# Fitting a nanobody to shufflon protein B

The starting design is a 124-residue nanobody that lays its three binding loops, the CDRs, across the strands and an adjoining loop of shufflon protein B from Enterobacteriaceae. All structures and binding effects described here are computed, not measured.

Target sequence: MKCQSGRWQKVGEGDVQVVSVTAEAWRFPSATAWCPAGKKVTGGGANCFTPGGSIWLVHSTPAGDNGWVATCDTTQNKYASIIVHALCR

Starting nanobody: DVQLVESGGGLVQAGGSLRLSCAASGFTFSNYNMYWGRQAPGKGREWVSGIIFLTGYTAYASSVKGRFTISRDNAKNTLYLQMNNLKPEDTALYYCARQEQASNYEGGRLEYHWGQGTQVTVSS

The two are predicted to dock like this:
Amino acid sequence: MKCQSGRWQKVGEGDVQVVSVTAEAWRFPSATAWCPAGKKVTGGGANCFTPGGSIWLVHSTPAGDNGWVATCDTTQNKYASIIVHALCR
Amino acid sequence: DVQLVESGGGLVQAGGSLRLSCAASGFTFSNYNMYWGRQAPGKGREWVSGIIFLTGYTAYASSVKGRFTISRDNAKNTLYLQMNNLKPEDTALYYCARQEQASNYEGGRLEYHWGQGTQVTVSS
């Protein structure tokens, strides 16, 4: 944060763009949300979904400095889904 | 070009072991989730085992858990399947597969790039 002309501005707080991607796969639904050119990833997350069963996040982490990658697994021998979000600025 | 070349199949007696290999080229192997699948005569293709790239997390079909071990060597761009205590019902064409990466889409089923397969035949 810095103060300019008596007003507070957060350094590095330009517009935040949320990029999202949905994927479906057997056992390991996985996806990467890539930030637009010229933006860097500042955060991210994922949601794992399967109808009727246990599902869990295996990993959720930055992809370099410009994306977010995540993967789910499930106890069901069938397709499951993931939604991955990258917060980009 | 993405290429997946399986090897190590053959004829083995029940109770025996085989190690399958999958040589990968044409992509950054260490950045992809990898799978083994199989197709027995008269049946559809089924997933046998998978390994994720980032953490090395592994999963198995219940029919092979405790007998089969998936592994990868990123320095050699090679995926492995160690198969122990083989049974006649393990007879199948075994395929290596690379899971395609999804990015910046709304909805979609991941596509897989499959190899040509290697035959495993287990005699009783």

Residues are numbered sequentially along each chain and belong to the binder unless labelled as the target's.

The ring of target F28 sits among Y35 of CDR1 and I52, Y57 and A59 of CDR2, while framework residue W47 rests against target W26. CDR3 follows the target's strands, making backbone hydrogen bonds from A102 to target T32 and from G108 and L110 to target E24. R109 adds a salt bridge to that glutamate.

Each round alters the working design, meaning the best one so far, and only substitutions from an improved design are carried forward.

## 1. Y57T+A59E

Problem: What do Y57T+A59E do beside target F28?

Solution: Predicted affinity falls sharply. Both original residues touch target F28, and Y57 also meets target V58 and hydrogen-bonds to target D73. The variant has no reliable placement. Threonine may be too short to replace the ring, and glutamate may be unwelcome near an aspartate.

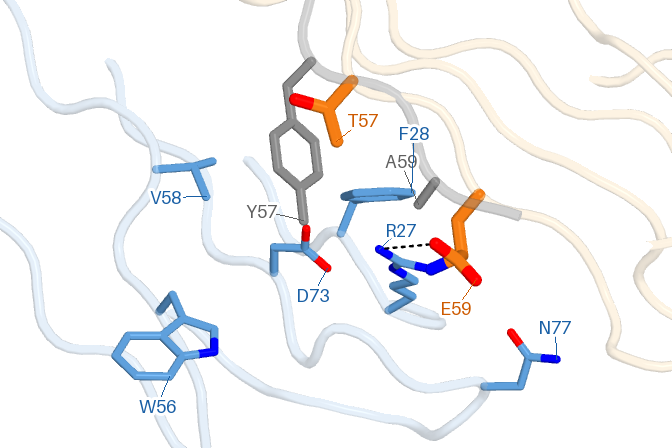
Y57T+A59E near target F28, V58 and D73, with old side chains gray, new ones orange and target residues blue. Each close-up shows one of several predicted models, with close polar atoms joined by dashes; the discussion ignores those that don't recur across predictions.

## 2. N33F+I52H

Problem: How do the two new rings of N33F+I52H fare?

Solution: The modelled interface deteriorates. F33 leans on target F28, which N33 only grazes. H52 hydrogen-bonds to target H59 and T71 but gives up isoleucine's contacts with target F28 and V58, and L54 leaves target H59. The polar bonds may not repay the lost nonpolar packing.

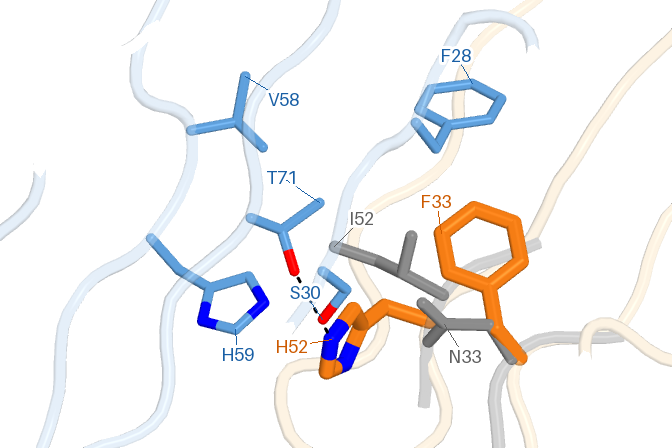
N33F+I52H among target F28, V58, H59 and T71.

## 3. L54Y+Q99Y

Problem: What comes of adding tyrosines with L54Y+Q99Y?

Solution: Predicted binding is much weaker. Originally, L54 touches target H59 and Q99 hydrogen-bonds to the backbone of target F28. The variant's position is too uncertain to show what either tyrosine does.

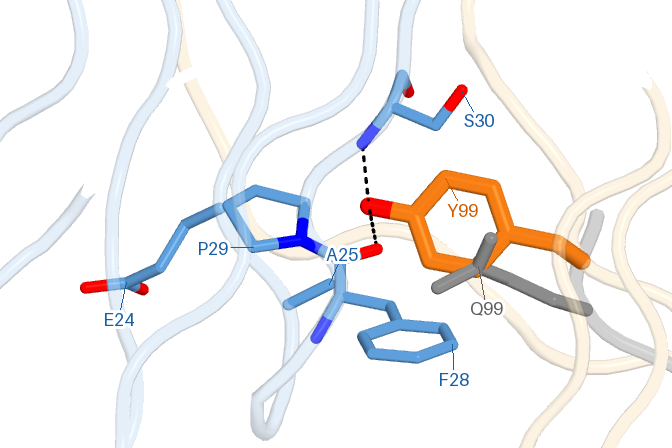
Q99Y beside target F28, P29 and S30.

## 4. A59L+Y112H

Problem: Do A59L+Y112H suit the target's loop?

Solution: The variant scores below the working design. A59 fits against target F28, while Y112 only brushes target A25 and W26. No dependable arrangement emerges afterward, so crowding by the larger leucine is only a possibility.

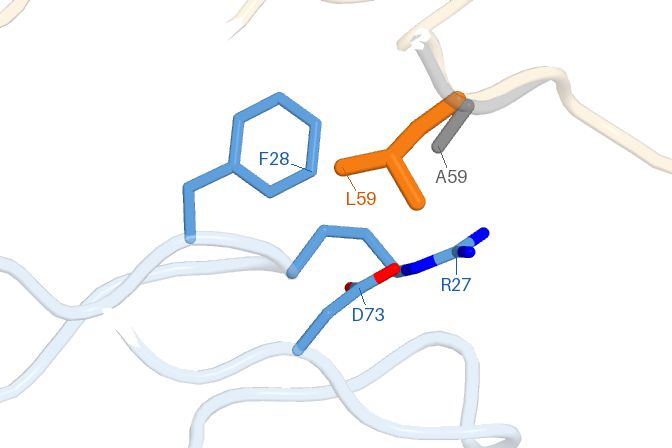
A59L overlaid on the earlier pose, near target R27, F28 and D73.

## 5. N33Y+G50L

Problem: What happens when N33Y+G50L offer target F28 larger neighbors?

Solution: The modelled interface deteriorates badly. N33 and G50 both make glancing contact with that ring, and their replacements leave no trustworthy pose. Glycine has no side chain, so leucine may claim space the target needs.

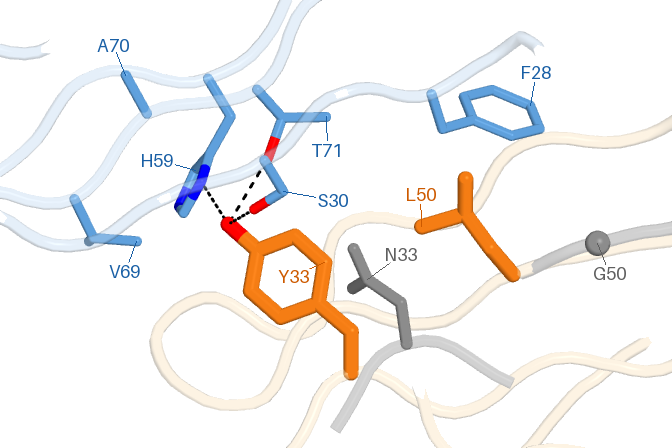
N33Y+G50L near target F28, S30 and T71.

## 6. Q99V+N104W

Problem: How does a more hydrophobic CDR3, with Q99V+N104W, perform?

Solution: Predicted affinity falls steeply. Q99 and N104 hydrogen-bond to the target backbone at F28 and W34, respectively, and N104 also lies against target V19 and W34. The variant cannot be placed with confidence, perhaps because neither replacement has an amide side chain to make those bonds.

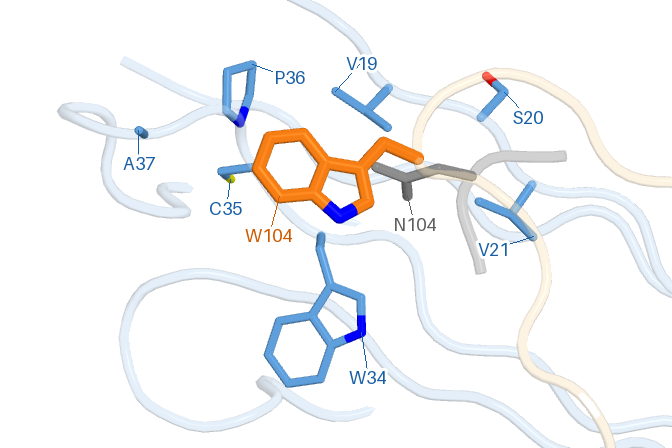
N104W beside target V19, V21 and W34.

## 7. E106P+L110A

Problem: What is the effect of E106P+L110A along the strands?

Solution: Predicted binding is weaker. A110 keeps the backbone bond to target E24 and contact with target A25 but no longer reaches target A23. P106 skims target T22, whereas E106 has no lasting partner. Elsewhere, N104 gains target V21 but loses its bond to target W34, suggesting that the loop shifts.

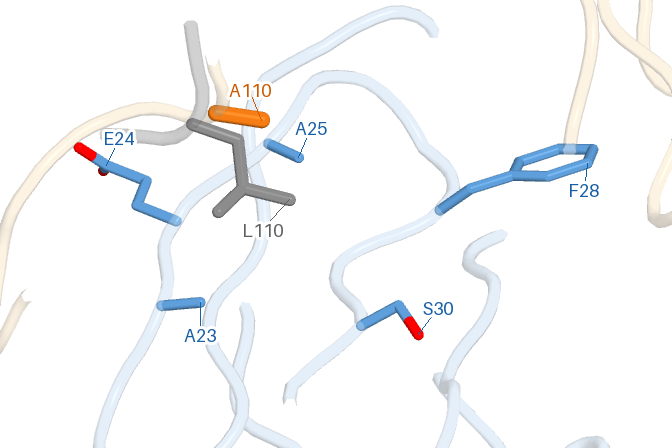
L110A near target A23, E24 and A25.

## 8. L54Y+S103T

Problem: Where do L54Y+S103T leave the design?

Solution: Predicted affinity is essentially unchanged, so neither is kept. Y54 retains target H59, adds target T61 and V69, and hydrogen-bonds to the backbone of target P62. T103 settles against target W34, which serine only grazes. These extra contacts bring no evident gain, though the tolerance of L54Y here points toward Q99Y as the trouble in round 3.

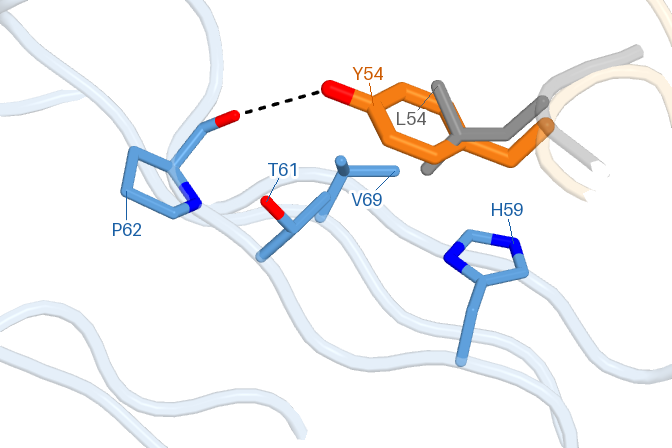
L54Y among target H59, T61, P62 and V69.

## 9. L110Y+Y112A

Problem: What if L110Y+Y112A move a tyrosine along CDR3?

Solution: This pair scores below the working design. L110 nestles against target A23 and A25, with Y112 at the fringe of the interface. The variant's placement is uncertain. A rigid ring may fit poorly at 110, or Y112 may help support the loop.

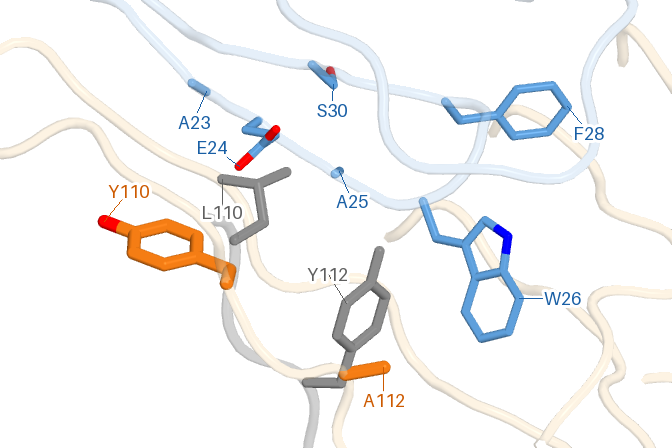
L110Y+Y112A near target A23, A25 and W26.

## 10. A102E+S103L

Problem: How do the longer side chains of A102E+S103L behave?

Solution: Predicted affinity falls. A102 touches target A31 and pairs with the backbone of target T32, and S103 makes light contact nearby. Neither replacement holds a steady contact, and N104 loses target W34, so this stretch appears to lift off the strand.

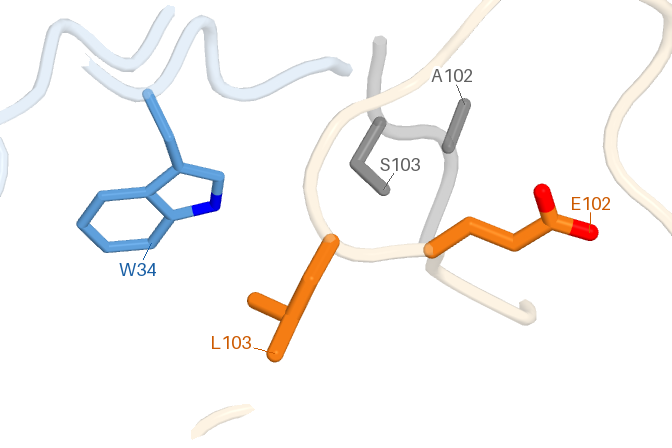
A102E+S103L near target W34, with the old binder overlaid on the new pose.

## 11. G50W+L110W

Problem: What do the tryptophans of G50W+L110W bring?

Solution: Predicted binding is far weaker, with no credible docked arrangement. G50 lies close to target F28, and L110 against target A23 and A25. Together with rounds 5 and 9, this suggests limited room, though neither position is tested alone.

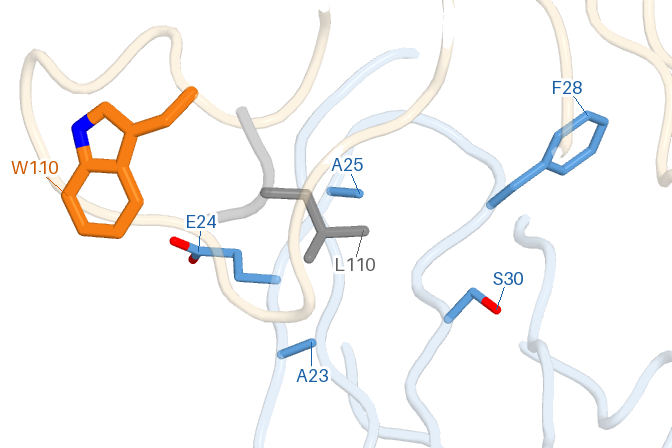
L110W overlaid on the earlier pose, near target A23, A25 and F28.

## 12. Y35H+S103D

Problem: How does the interface respond to Y35H+S103D?

Solution: The modelled interface improves, and both substitutions enter the working design. H35 stays against target F28 while dropping tyrosine's hydrogen bond to the backbone of target W26. D103 rests on target T32 and W34, which serine merely brushes. That closer fit may help, but either substitution could be responsible.

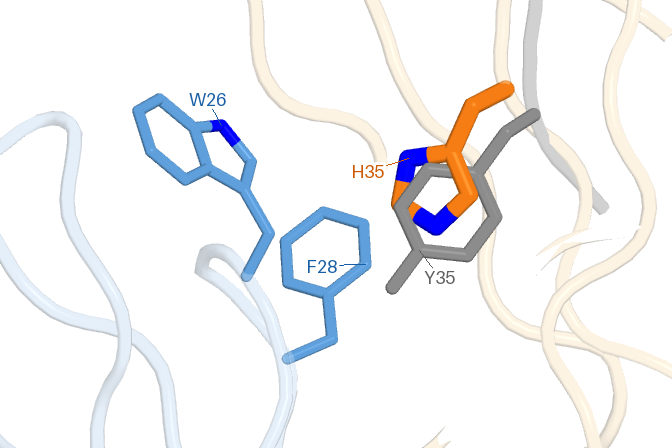
Y35H beside target W26 and F28.

## 13. Y57M+R109A

Problem: What follows from the nonpolar replacements Y57M+R109A?

Solution: Predicted affinity falls. M57 preserves tyrosine's packing but has no hydroxyl to bond with target D73. A109 loses the salt bridge to target E24 and contact with target Y79. The backbone bonds of G108 and L110 also vanish, hinting that arginine helps hold this segment on the strand.

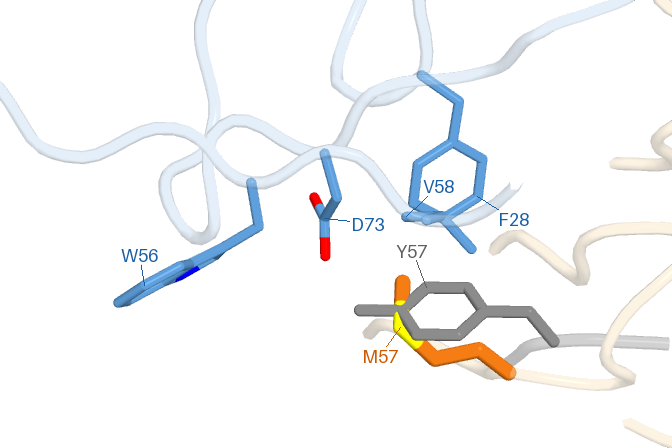
Y57M among target F28, V58 and D73.

## 14. A102F+G107Y

Problem: Do the aromatic rings of A102F+G107Y suit the strands?

Solution: The design scores below the working one. F102 meets target A23 but forfeits alanine's contact with target A31 and backbone bond to target T32. Y107 engages target T22 more fully than glycine, yet G108 loses its backbone bond there. The rings seem to gain packing at the expense of strand pairing.

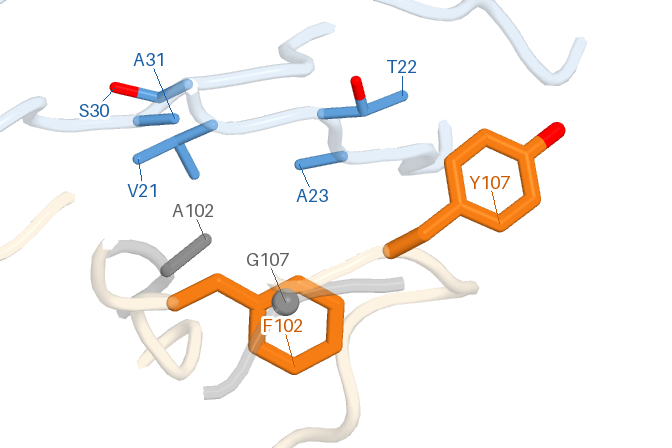
A102F+G107Y near target T22, A23 and A31.

## 15. Y57T+N104P

Problem: How do Y57T+N104P compare with the working design?

Solution: Predicted binding is weaker. T57 scarcely reaches tyrosine's partners, target F28, V58 and D73. P104 loses asparagine's packing and hydrogen bond at target W34, and A102 loses its bond to target T32. Proline cannot donate a hydrogen bond and may also bend the loop away.

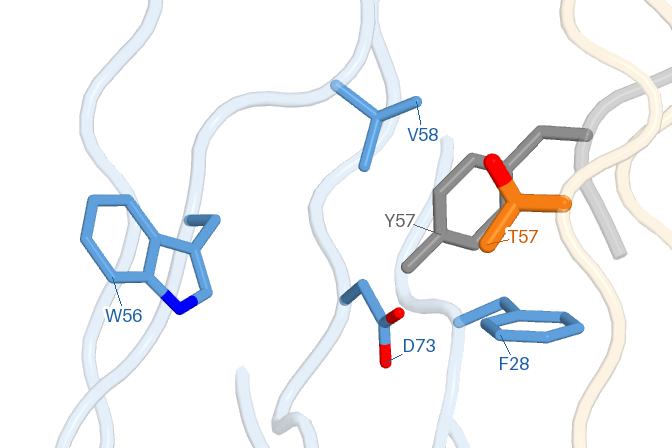
Y57T near target F28, V58 and D73.

## 16. H35Y+N104Q

Problem: What happens when H35Y+N104Q restore a tyrosine and lengthen an amide?

Solution: The modelled interface deteriorates. Y35 regains its bond to target W26, while Q104 keeps the bond to target W34 and trades target V21 for V19. The contacts do not explain the decline, although it fits round 12 in suggesting a preference for histidine at 35.

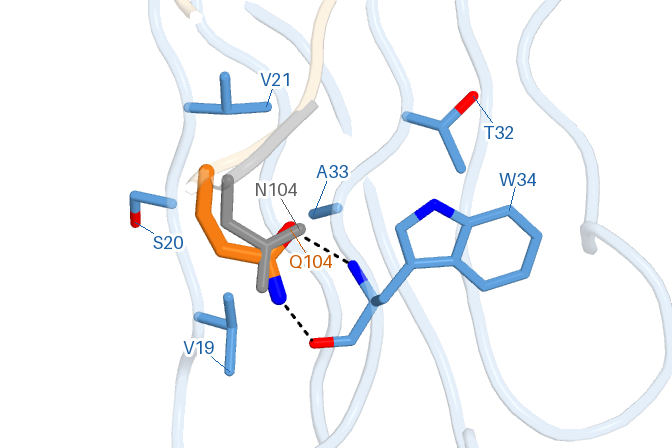
N104Q beside target V19, V21 and W34.

## 17. F53Y+L110P

Problem: What do F53Y+L110P do to the fit?

Solution: Predicted affinity stays about level, and the working design stands. Either ring at 53 only skims target V69. P110 lies against target E24 and A25 but lacks the backbone NH and loses leucine's bond to target E24. New contacts from D103 and Y105 to target W34 may compensate.

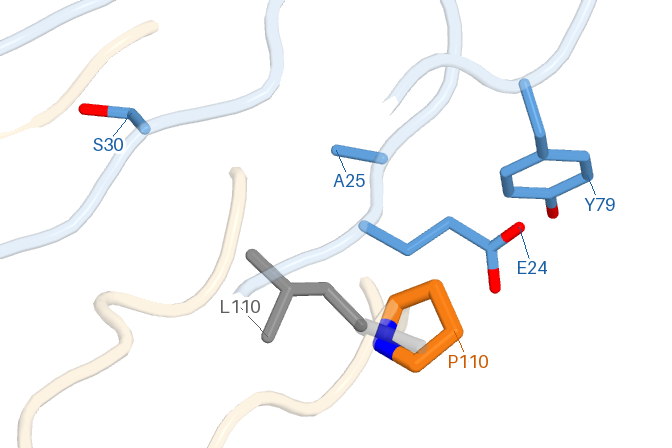
L110P beside target E24 and A25.

## 18. L54R+E106N

Problem: How does a shift in charge through L54R+E106N play out?

Solution: Predicted affinity rises, and both substitutions are kept. R54 retains leucine's contact with target H59 and extends to target V69. N106, like the glutamate before it, has no steady partner. Hydrogen bonds appear from Y57 to target W56, Q99 to the backbone of target R27, and D103 to target W34, suggesting that the binder seats more snugly overall.

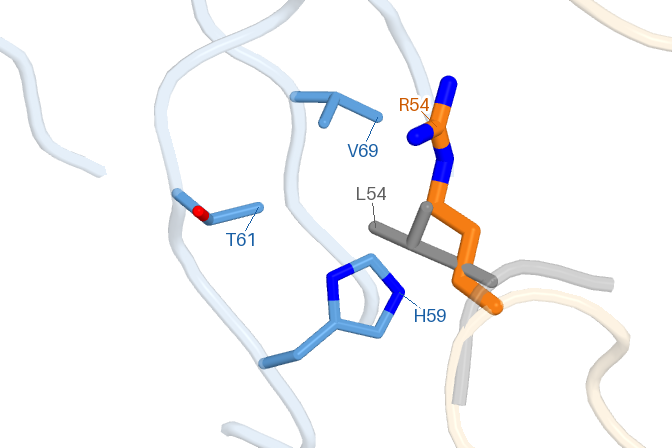
L54R near target H59, T61 and V69.

## 19. G107P+L110Q

Problem: What do a proline and an amide, G107P+L110Q, do in CDR3?

Solution: Predicted binding is stronger, and this becomes the working design. Q110 keeps the backbone bond to target E24, touches target A23, A25 and S30, and adds a hydrogen bond to the backbone of target S30, which leucine's side chain cannot make. P107 grazes target V21 and T22 as glycine does, but may stiffen the loop. Either could contribute, despite A102 losing contact with target A31.

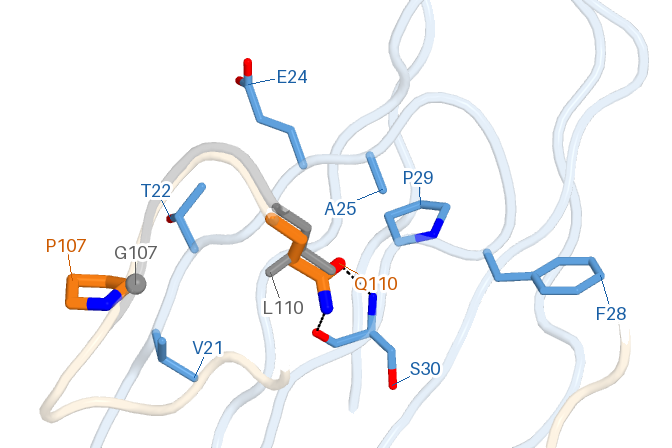
G107P+L110Q near target T22, E24, A25 and S30.

## What this target wants

The best design comes from round 19 and carries Y35H+L54R+S103D+E106N+G107P+L110Q. It scores far above the start, with a confidently predicted interface.

Final nanobody: DVQLVESGGGLVQAGGSLRLSCAASGFTFSNYNMHWGRQAPGKGREWVSGIIFRTGYTAYASSVKGRFTISRDNAKNTLYLQMNNLKPEDTALYYCARQEQADNYNPGRQEYHWGQGTQVTVSS

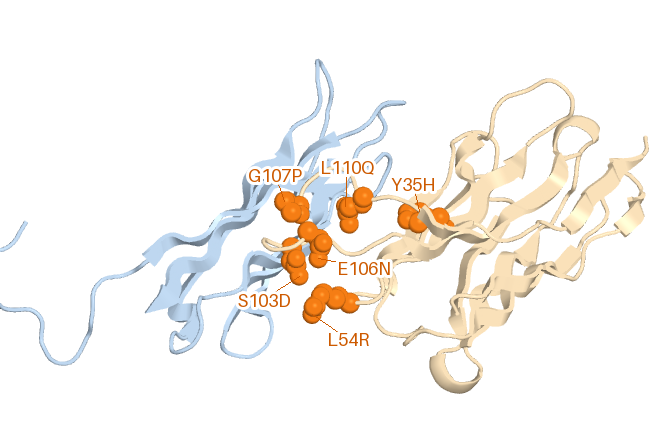
The final complex, with the target pale blue, the binder pale orange and side chains that differ from the start as orange spheres.

Because the substitutions come in pairs, preferences at single positions remain inferences. Around target F28, the predictions favor histidine at 35, nonpolar isoleucine at 52 and small residues at 50 and 59. Tyrosine at 57 supplies both packing and hydrogen bonds to target W56 and D73. Position 54 looks more permissive, with arginine spanning target H59 and V69.

Along the strands, they favor a CDR3 that pairs backbone to backbone through compact A102 and G108. Polar side chains complete the fit: Q99 at the backbone of target F28, D103 and N104 at target W34, R109 opposite acidic target E24, and slender Q110 reaching target S30.

The predictions argue against bulk at 50 and 102, aromatic rings at 99 and 110, and removal of Y57, N104 or R109. Added contact alone is a poor guide here, since the favored designs leave room for target F28 and keep CDR3 close against the strands.